Supplementary Note: Sequential side-chain changes in a nanobody directed at a bacterial MPN domain-containing protein

The target was an MPN domain-containing protein from Bacteria, possibly one domain of a longer protein. Some members of the MPN family are metal-dependent proteases that cleave ubiquitin-like linkages. The binder was a nanobody (VHH) of 116 residues. Both chains were numbered sequentially as shown, not by an antibody scheme.

Target sequence: MRLNEIVTASIRRHASTTYPYECCGALIGSNGERDDTNVVEALQLENVTEEGPRQRFLVSPREYQQSEAHARRVGGELIGFYHSHPDHPAEPSQYDLDHAWPNLSYVIVAVRGGQAADLRSWRLRADRSAFDEENLGT

Starting binder sequence: EVKLVESGGGLVQPGGSLRLSCAASGSIDDFHRIGWYRQTPGKQRDLVADIFFGGITNYGDSVKGRFTISRDNTKNTVYLQMNSLKPEDTAVYYCYGLAFSSKKYWGQGTQVTVSS

Predicted complex (target, then binder):
């Protein structure tokens, strides 16, 4: 997966400004024939529950449909989603594993003390047994 | 509160077909994901197929092209059409639902046996 500098900066800013809460958004771009996808847009989404702003990231079906429709409108595809982990590693949780949508990439950004740090990209196995880390380039 | 009940299992010859049903006592619109796992003795439950709210489907690699998951909201039922069955498909098949509340529901299981 490739994130251009504009997209990367947008994700890092979103993650930093929402600290200590989790942020999330959609990754819009073009699918390559292999694992060489190009992300050109980060579409910010709301990450709220009745329990308040969150340690938990969930893309609702409505948000999924809206993100996919947006991708079509701009002539791209929904590549996946990103979310932040405030004061935790850029690694998927069991909650992420349980709720992940199939055939998408997940970018997790660690935020340490309000500063965006590591960005890592993950892909859910088809059998949902685990996430595999993807190469993340610029 | 919600119960998932499987039916349609049984004995079938290699190359045969079966259709499993999972009836929910509540609305299947309450589930983020609902589908099927299977288990052989001594192994973990493996994903067979699931369907997300809104209709997105996902299949395990070993069943792609042979199995089809579908839902009927008017009957609160999820179906698994299993075609071209192989002896390796022999397992207990469990209906599984992940509610939007994040609560996990499992059915009791239905045995599928593929044998000559």
């Amino acid at each position: 997966m490739r994130l251009n500098e504009i997209v990367t900066a947008s994700i890092r800013r979103h993650a930093s400004t929402t600290y200590p809460y989790e942020c999330c958004g959609a990754l819009i771009g073009s699918n390559g024939e292999r694992d060489d996808t190009n992300v050109v847009e980060a579409l910010q989404l709301e990450n709220v529950t009745e329990e308040g702003p969150r340690q938990r990231f969930l893309v609702s079906p409505r948000e999924y449909q809206q993100s996919e429709a947006h991708a079509r409108r701009v002539g791209g595809e929904l590549i996946g989603f990103y979310h932040s982990h405030p004061d935790h590693p850029a690694e998927p949780s069991q909650y992420d594993l349980d709720h992940a949508w199939p055939n998408l990439s997940y970018v997790i950004v660690a935020v340490r003390g309000g500063q965006a740090a590591d960005l890592r990209s993950w892909r859910l196995r088809a059998d949902r047994s685990a996430f595999d880390e993807e190469n993340l380039g610029t | 509160e919600v119960k998932l009940v499987e039916s349609g299992g049984g004995l079938v010859q290699p190359g045969g077909s079966l259709r499993l049903s999972c009836a929910a006592s509540g609305s299947i619109d309450d589930f983020h994901r609902i589908g099927w796992y299977r288990q052989t003795p001594g192994k973990q439950r493996d994903l067979v197929a699931d369907i997300f709210f809104g209709g997105i489907t996902n299949y395990g690699d070993s069943v792609k092209g042979r199995f089809t998951i579908s839902r009927d909201n008017t009957k609160n039922t999820v179906y698994l059409q299993m075609n071209s069955l192989k002896p390796e498909d022999t397992a207990v098949y469990y209906c599984y639902g992940l509610a939007f509340s994040s609560k996990k529901y499992w059915g009791q299981g239905t045995q599928v046996t593929v044998s000559s």

The site on the target combined helical residues (P61, Y64, Y95, D98 and H99) with loop residues (L58, V59, A100, W101, P102, A126, D127 and R128). It was therefore largely nonpolar and aromatic around P61, W101 and P102, with charged groups at D98, D127 and R128. Structures and outcomes alike were computed from models; none was measured by experiment. Each design below was compared with the current lead, which at first was the starting binder.

1. The first design carried the change F52L. F52, in CDR2 of the binder, packed against A100, W101 and P102 of the target. In the F52L variant, the interaction with the target was predicted to be greatly weakened, and the current lead was kept. No reliable placement was obtained for L52, so its contacts could not be read. Leucine is nonpolar but lacks an aromatic ring, and loss of that flat surface beside W101 and P102 may explain the result.

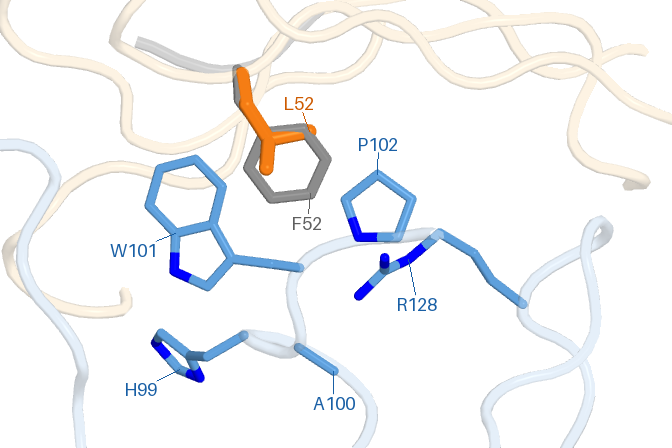
Close-up of F52L laid onto the earlier design's pose, with the old side chain in gray, the new one in orange and target residues H99, A100, W101, P102 and R128 in blue. The close-ups each come from a single predicted structure, whose polar contacts are dashed; the text follows the consensus of the predictions, so the two can differ.

2. The next design carried F53V, also in CDR2. F53 packed against the target's P61. Within the binder, the F53V change was predicted to leave affinity for the target about the same, and it was not carried forward. V53 still packed against P61. A smaller nonpolar side chain apparently sufficed for this contact.

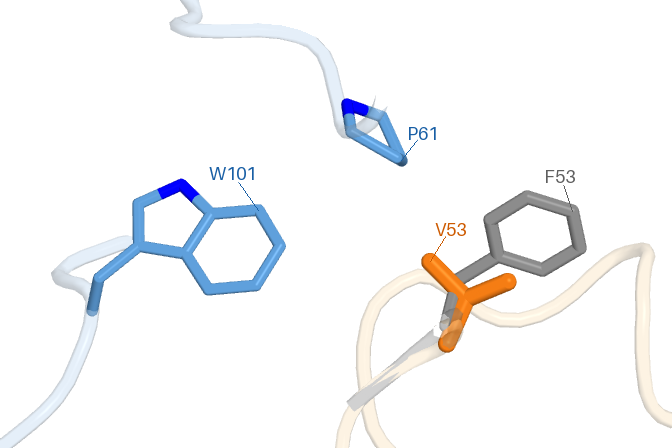
Close-up of F53V with target residues P61 and W101.

3. This design carried N58F. N58, late in CDR2, packed against the target's P102, and its side chain hydrogen-bonded to the backbone of A126. The change was predicted to lower affinity severely, so the lead stood. The model gave no dependable position for F58. Phenylalanine cannot form the side-chain hydrogen bond that asparagine made, and it is also much larger; either difference could have contributed.

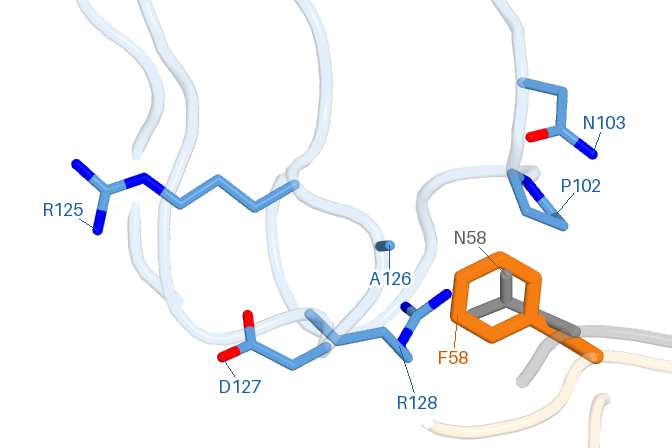
Close-up of N58F with target residues P102, N103, R125, A126, D127 and R128.

4. Two changes were combined here, F52I+K104N. F52 covered the target's A100, W101 and P102, while K104, in CDR3, formed a salt bridge with D98. In the F52I+K104N variant, the interaction with the target was predicted to be much weaker, and neither change was retained. Neither new side chain could be placed with confidence. The pair removed both an aromatic ring and a positive charge, and the design could not separate their effects.

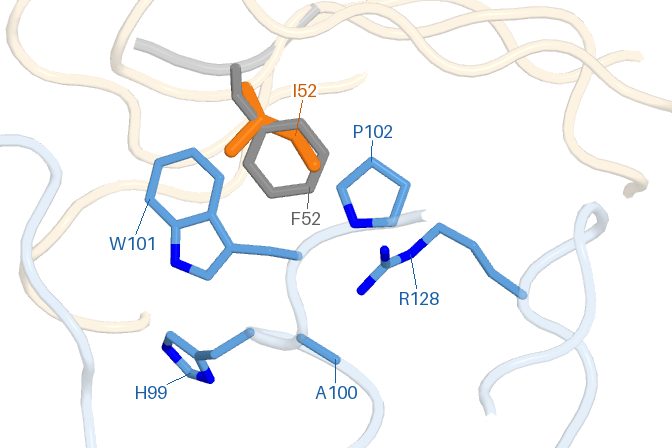
Close-up of F52I laid onto the earlier design's pose, with target residues H99, A100, W101, P102 and R128.

5. The following design carried G54F. G54, in CDR2, had no steady contact with the target. Within the binder, this change was predicted to have almost no effect on affinity, and the lead was unchanged. F54 packed against the target's P61 and Q65, but F52 lost its contact with A100. The new nonpolar contact may have been offset by that loss.

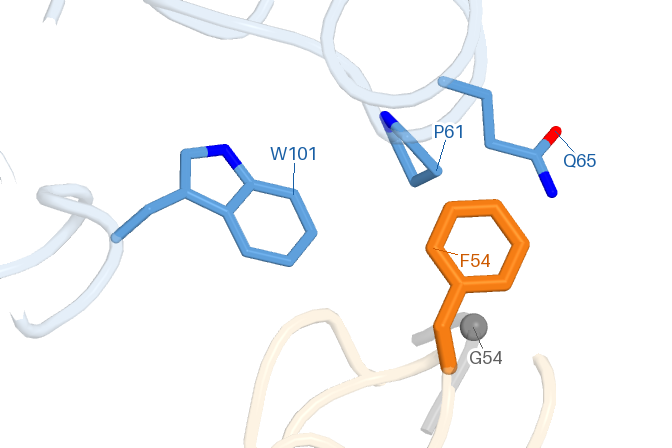
Close-up of G54F with target residues P61, Q65 and W101.

6. Two CDR2 changes were made together, D50Q+T57Y. D50 made only marginal contact with the target's R128, and T57 only marginal contact with P102. The combination was predicted to lower affinity by a large margin, and the lead was kept. Neither replacement had a trustworthy position. Loss of the negative charge near R128 is one possible cause, but the added bulk of Y57 is another, and the two were not tested apart.

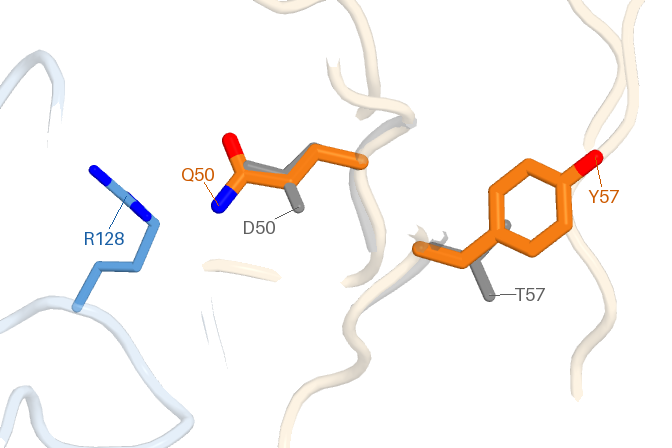
Close-up of D50Q+T57Y laid onto the earlier design's pose, with target residue R128.

7. This design carried S102T. S102, in CDR3, hydrogen-bonded to the target's H99. In the S102T variant, the interaction with the target was predicted to be far weaker, and the change was dropped. T102 was not placed reliably. Because threonine keeps the hydroxyl group, the lost hydrogen bond is not an obvious explanation; the extra methyl group may have fitted poorly.

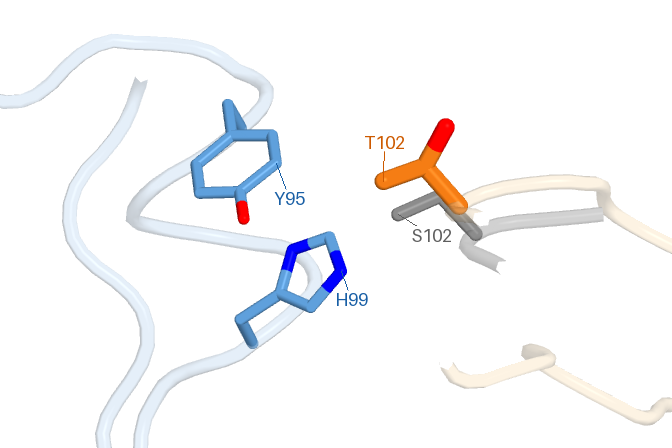
Close-up of S102T with target residues Y95 and H99.

8. The next design combined D50W+L98N. D50 lay at the edge of the interface near the target's R128, and L98, in CDR3, packed against D98 and H99. Within the binder, these changes were predicted to decrease affinity for the target sharply, and the lead remained in place. Neither W50 nor N98 settled into a credible position. The pair removed a negative charge near R128 and a nonpolar side chain over H99, and the share of each is unknown.

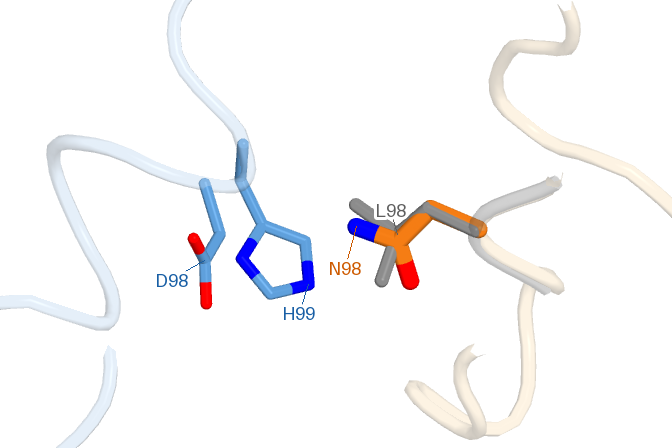
Close-up of L98N laid onto the earlier design's pose, with target residues D98 and H99.

9. This design carried R33Y. R33, in CDR1, hydrogen-bonded through its side chain to the backbone of the target's D98 and packed against R128, despite the like charge there. The change was predicted to lower affinity greatly, and R33 was kept. No secure contacts could be assigned to Y33. Tyrosine lacks arginine's long, flexible, multiply hydrogen-bonding side chain, which may have been needed to hold both contacts.

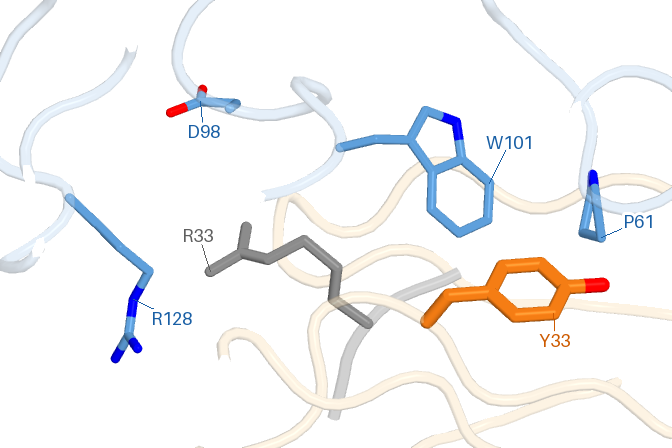
Close-up of R33Y with target residues P61, D98, W101 and R128.

10. The following design carried H32L. H32, in CDR1, hydrogen-bonded to the backbone of the target's H99 and packed against H99 and W101. In the H32L variant, the interaction with the target was predicted to be strengthened, and the design became the current lead, with L32 carried forward. L32 packed against P61 and H99. The hydrogen bond was lost, but a nonpolar side chain probably suited this largely nonpolar surface better.

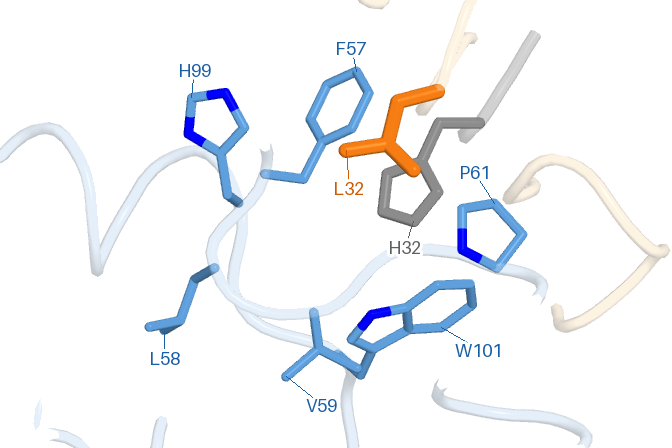
Close-up of H32L with target residues F57, L58, V59, P61, H99 and W101.

11. On the L32 background, the next design carried R33Q. R33 still bonded to the backbone of the target's D98 and lay along R128. Within the binder, the R33Q change was predicted to reduce affinity for the target drastically, and it was rejected. Q33 had no well-defined placement. Glutamine can form hydrogen bonds but is shorter than arginine, so insufficient reach is a plausible reason.

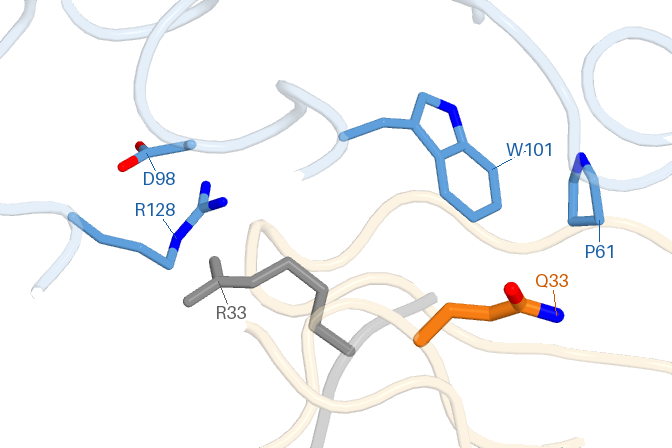
Close-up of R33Q with target residues P61, D98, W101 and R128.

12. This design carried S102H, at the CDR3 position where serine hydrogen-bonded to the target's H99. The change was predicted to lower affinity, though less severely than the largest losses above, and S102 was retained. H102 kept a hydrogen bond to H99 and packed against F57, Y95 and H99. The contacts therefore do not explain the loss; a cost of fitting the larger side chain is possible.

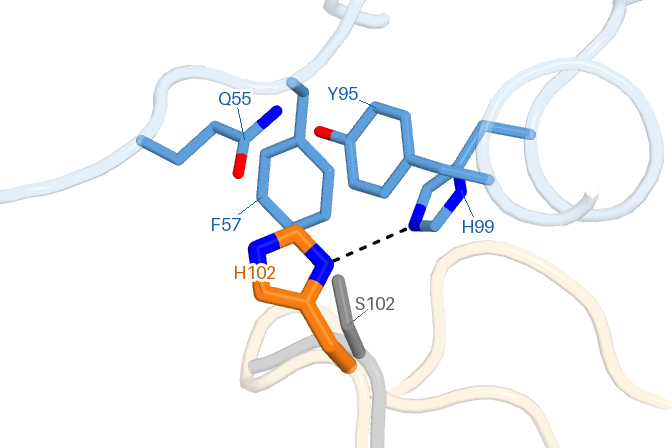
Close-up of S102H with target residues Q55, F57, Y95 and H99.

13. Two changes were combined, I34M+F53P. I34, in CDR1, had no steady target contact, and F53 packed against the target's P61. In the I34M+F53P variant, the interaction with the target was predicted to be stronger, and both changes entered the new current lead. M34 still made no steady contact, and P53 still packed against P61. Elsewhere, D50 gained a salt bridge with R128 while L47 lost its packing there. That pairing of opposite charges may have helped, but the gain cannot be assigned to either change.

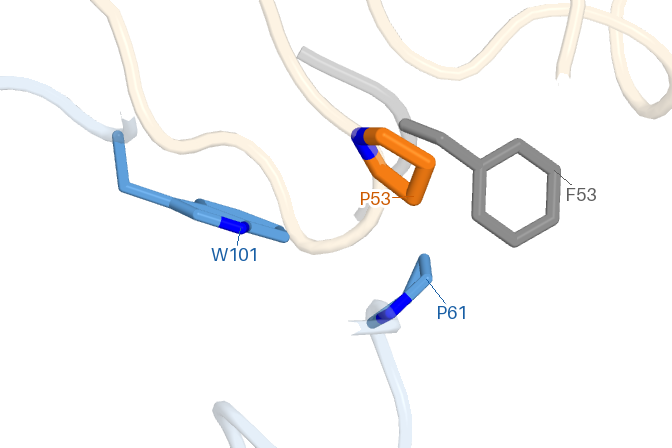
Close-up of F53P with target residues P61 and W101.

14. The next design carried L32F+L98I. In the lead, L32 packed against the target's L58, H99 and W101, and L98 against D98 and H99. Within the binder, this pair was predicted to decrease affinity for the target, and neither change was kept. F32 exchanged L58 for F57, while I98 retained only D98. L47 gained R128 and P53 gained W101, but F52 lost A100. The reduced packing may have outweighed the gains, though the two changes were not separated.

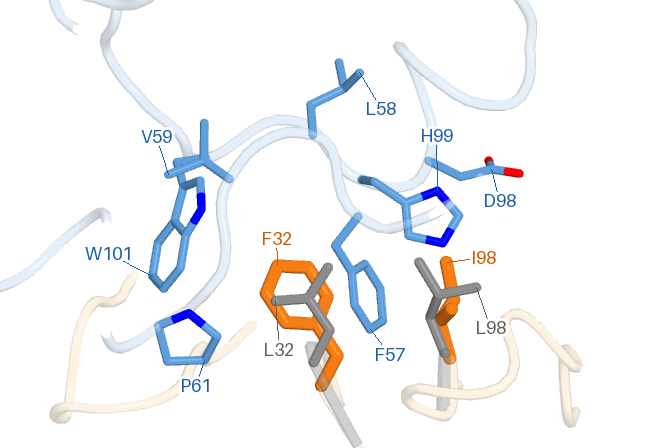
Close-up of L32F+L98I with target residues F57, L58, V59, P61, D98, H99 and W101.

15. This design carried L32D, at the CDR1 position where leucine covered the target's L58, H99 and W101. The change was predicted to lower affinity very strongly, and L32 stayed. D32 could not be positioned with confidence. Placing a negative charge against a mainly nonpolar surface is the likely reason.

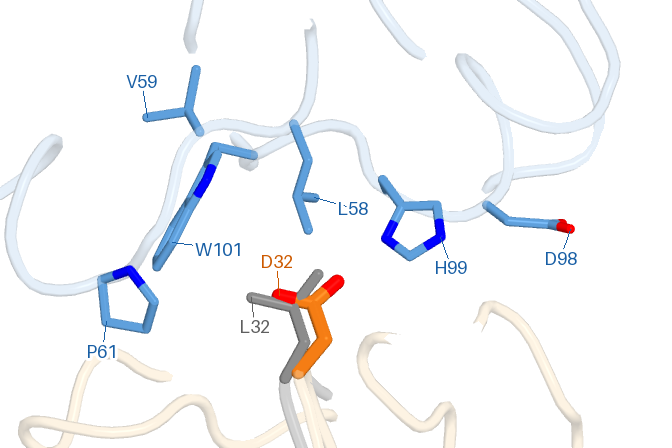
Close-up of L32D with target residues L58, V59, P61, D98, H99 and W101.

16. The design examined here carried N58V. N58 packed against the target's P102, and its side chain hydrogen-bonded to the backbone of A126. In the N58V variant, the interaction with the target was predicted to be weakened, and N58 was retained. V58 still packed against P102, and L47 gained a contact with R128, but the hydrogen bond to A126 was gone. Its loss probably mattered, since valine has no polar side-chain group to replace it.

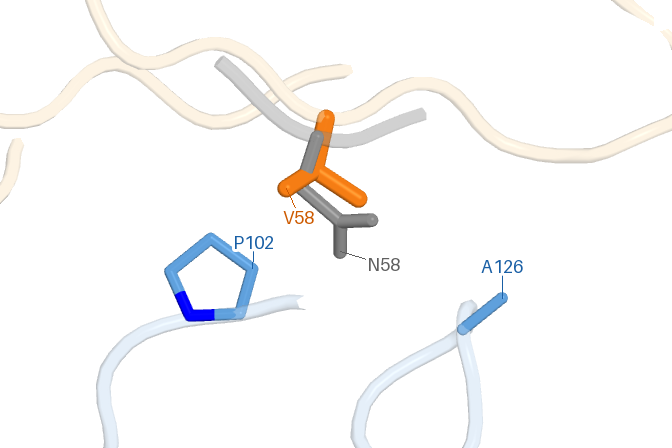
Close-up of N58V with target residues P102 and A126.

The best design overall was the lead from paragraph 13, which carried H32L+I34M+F53P. It was predicted to bind far better than the starting binder, with a confidently modelled interface.

Final binder sequence: EVKLVESGGGLVQPGGSLRLSCAASGSIDDFLRMGWYRQTPGKQRDLVADIFPGGITNYGDSVKGRFTISRDNTKNTVYLQMNSLKPEDTAVYYCYGLAFSSKKYWGQGTQVTVSS

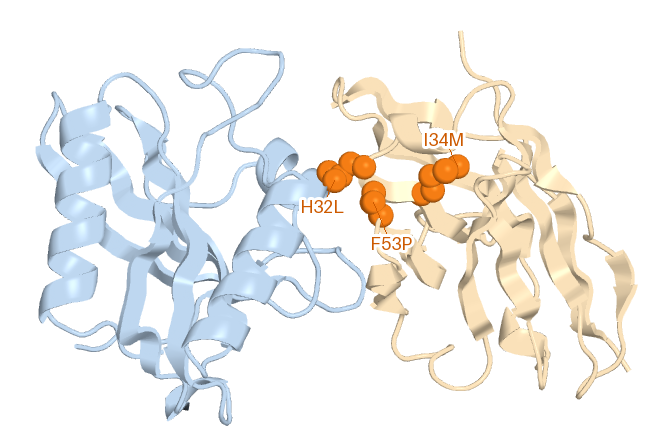
The whole final complex, with the target in pale blue, the binder in pale orange and the side chains that differ from the start as orange spheres.

Taken together, the predictions favor a binder that covers the target's nonpolar surface and meets its polar groups at a few fixed points. Position 52 should hold an aromatic side chain against A100, W101 and P102; leucine failed there alone, and isoleucine failed alongside K104N. Position 32 favors leucine over histidine, and a negative charge there should be avoided. Phenylalanine at 32 was tested only with L98I, so its own effect is uncertain.

Position 33 calls for arginine, to reach the backbone of D98 and lie along R128. Position 58 calls for asparagine, to pack on P102 and bond to the backbone of A126. Position 102 favors a small serine near H99, as both larger replacements were predicted to be worse.

Other lessons are less certain. An acid at 50 appears useful opposite R128, a nonpolar residue at 98 over D98 and H99, and a lysine at 104 opposite D98, but each was changed only in combination. Position 53 tolerated valine, and proline appeared there only with I34M. Filling position 54 with phenylalanine added contacts without a predicted benefit, a reminder that more contact is not always better.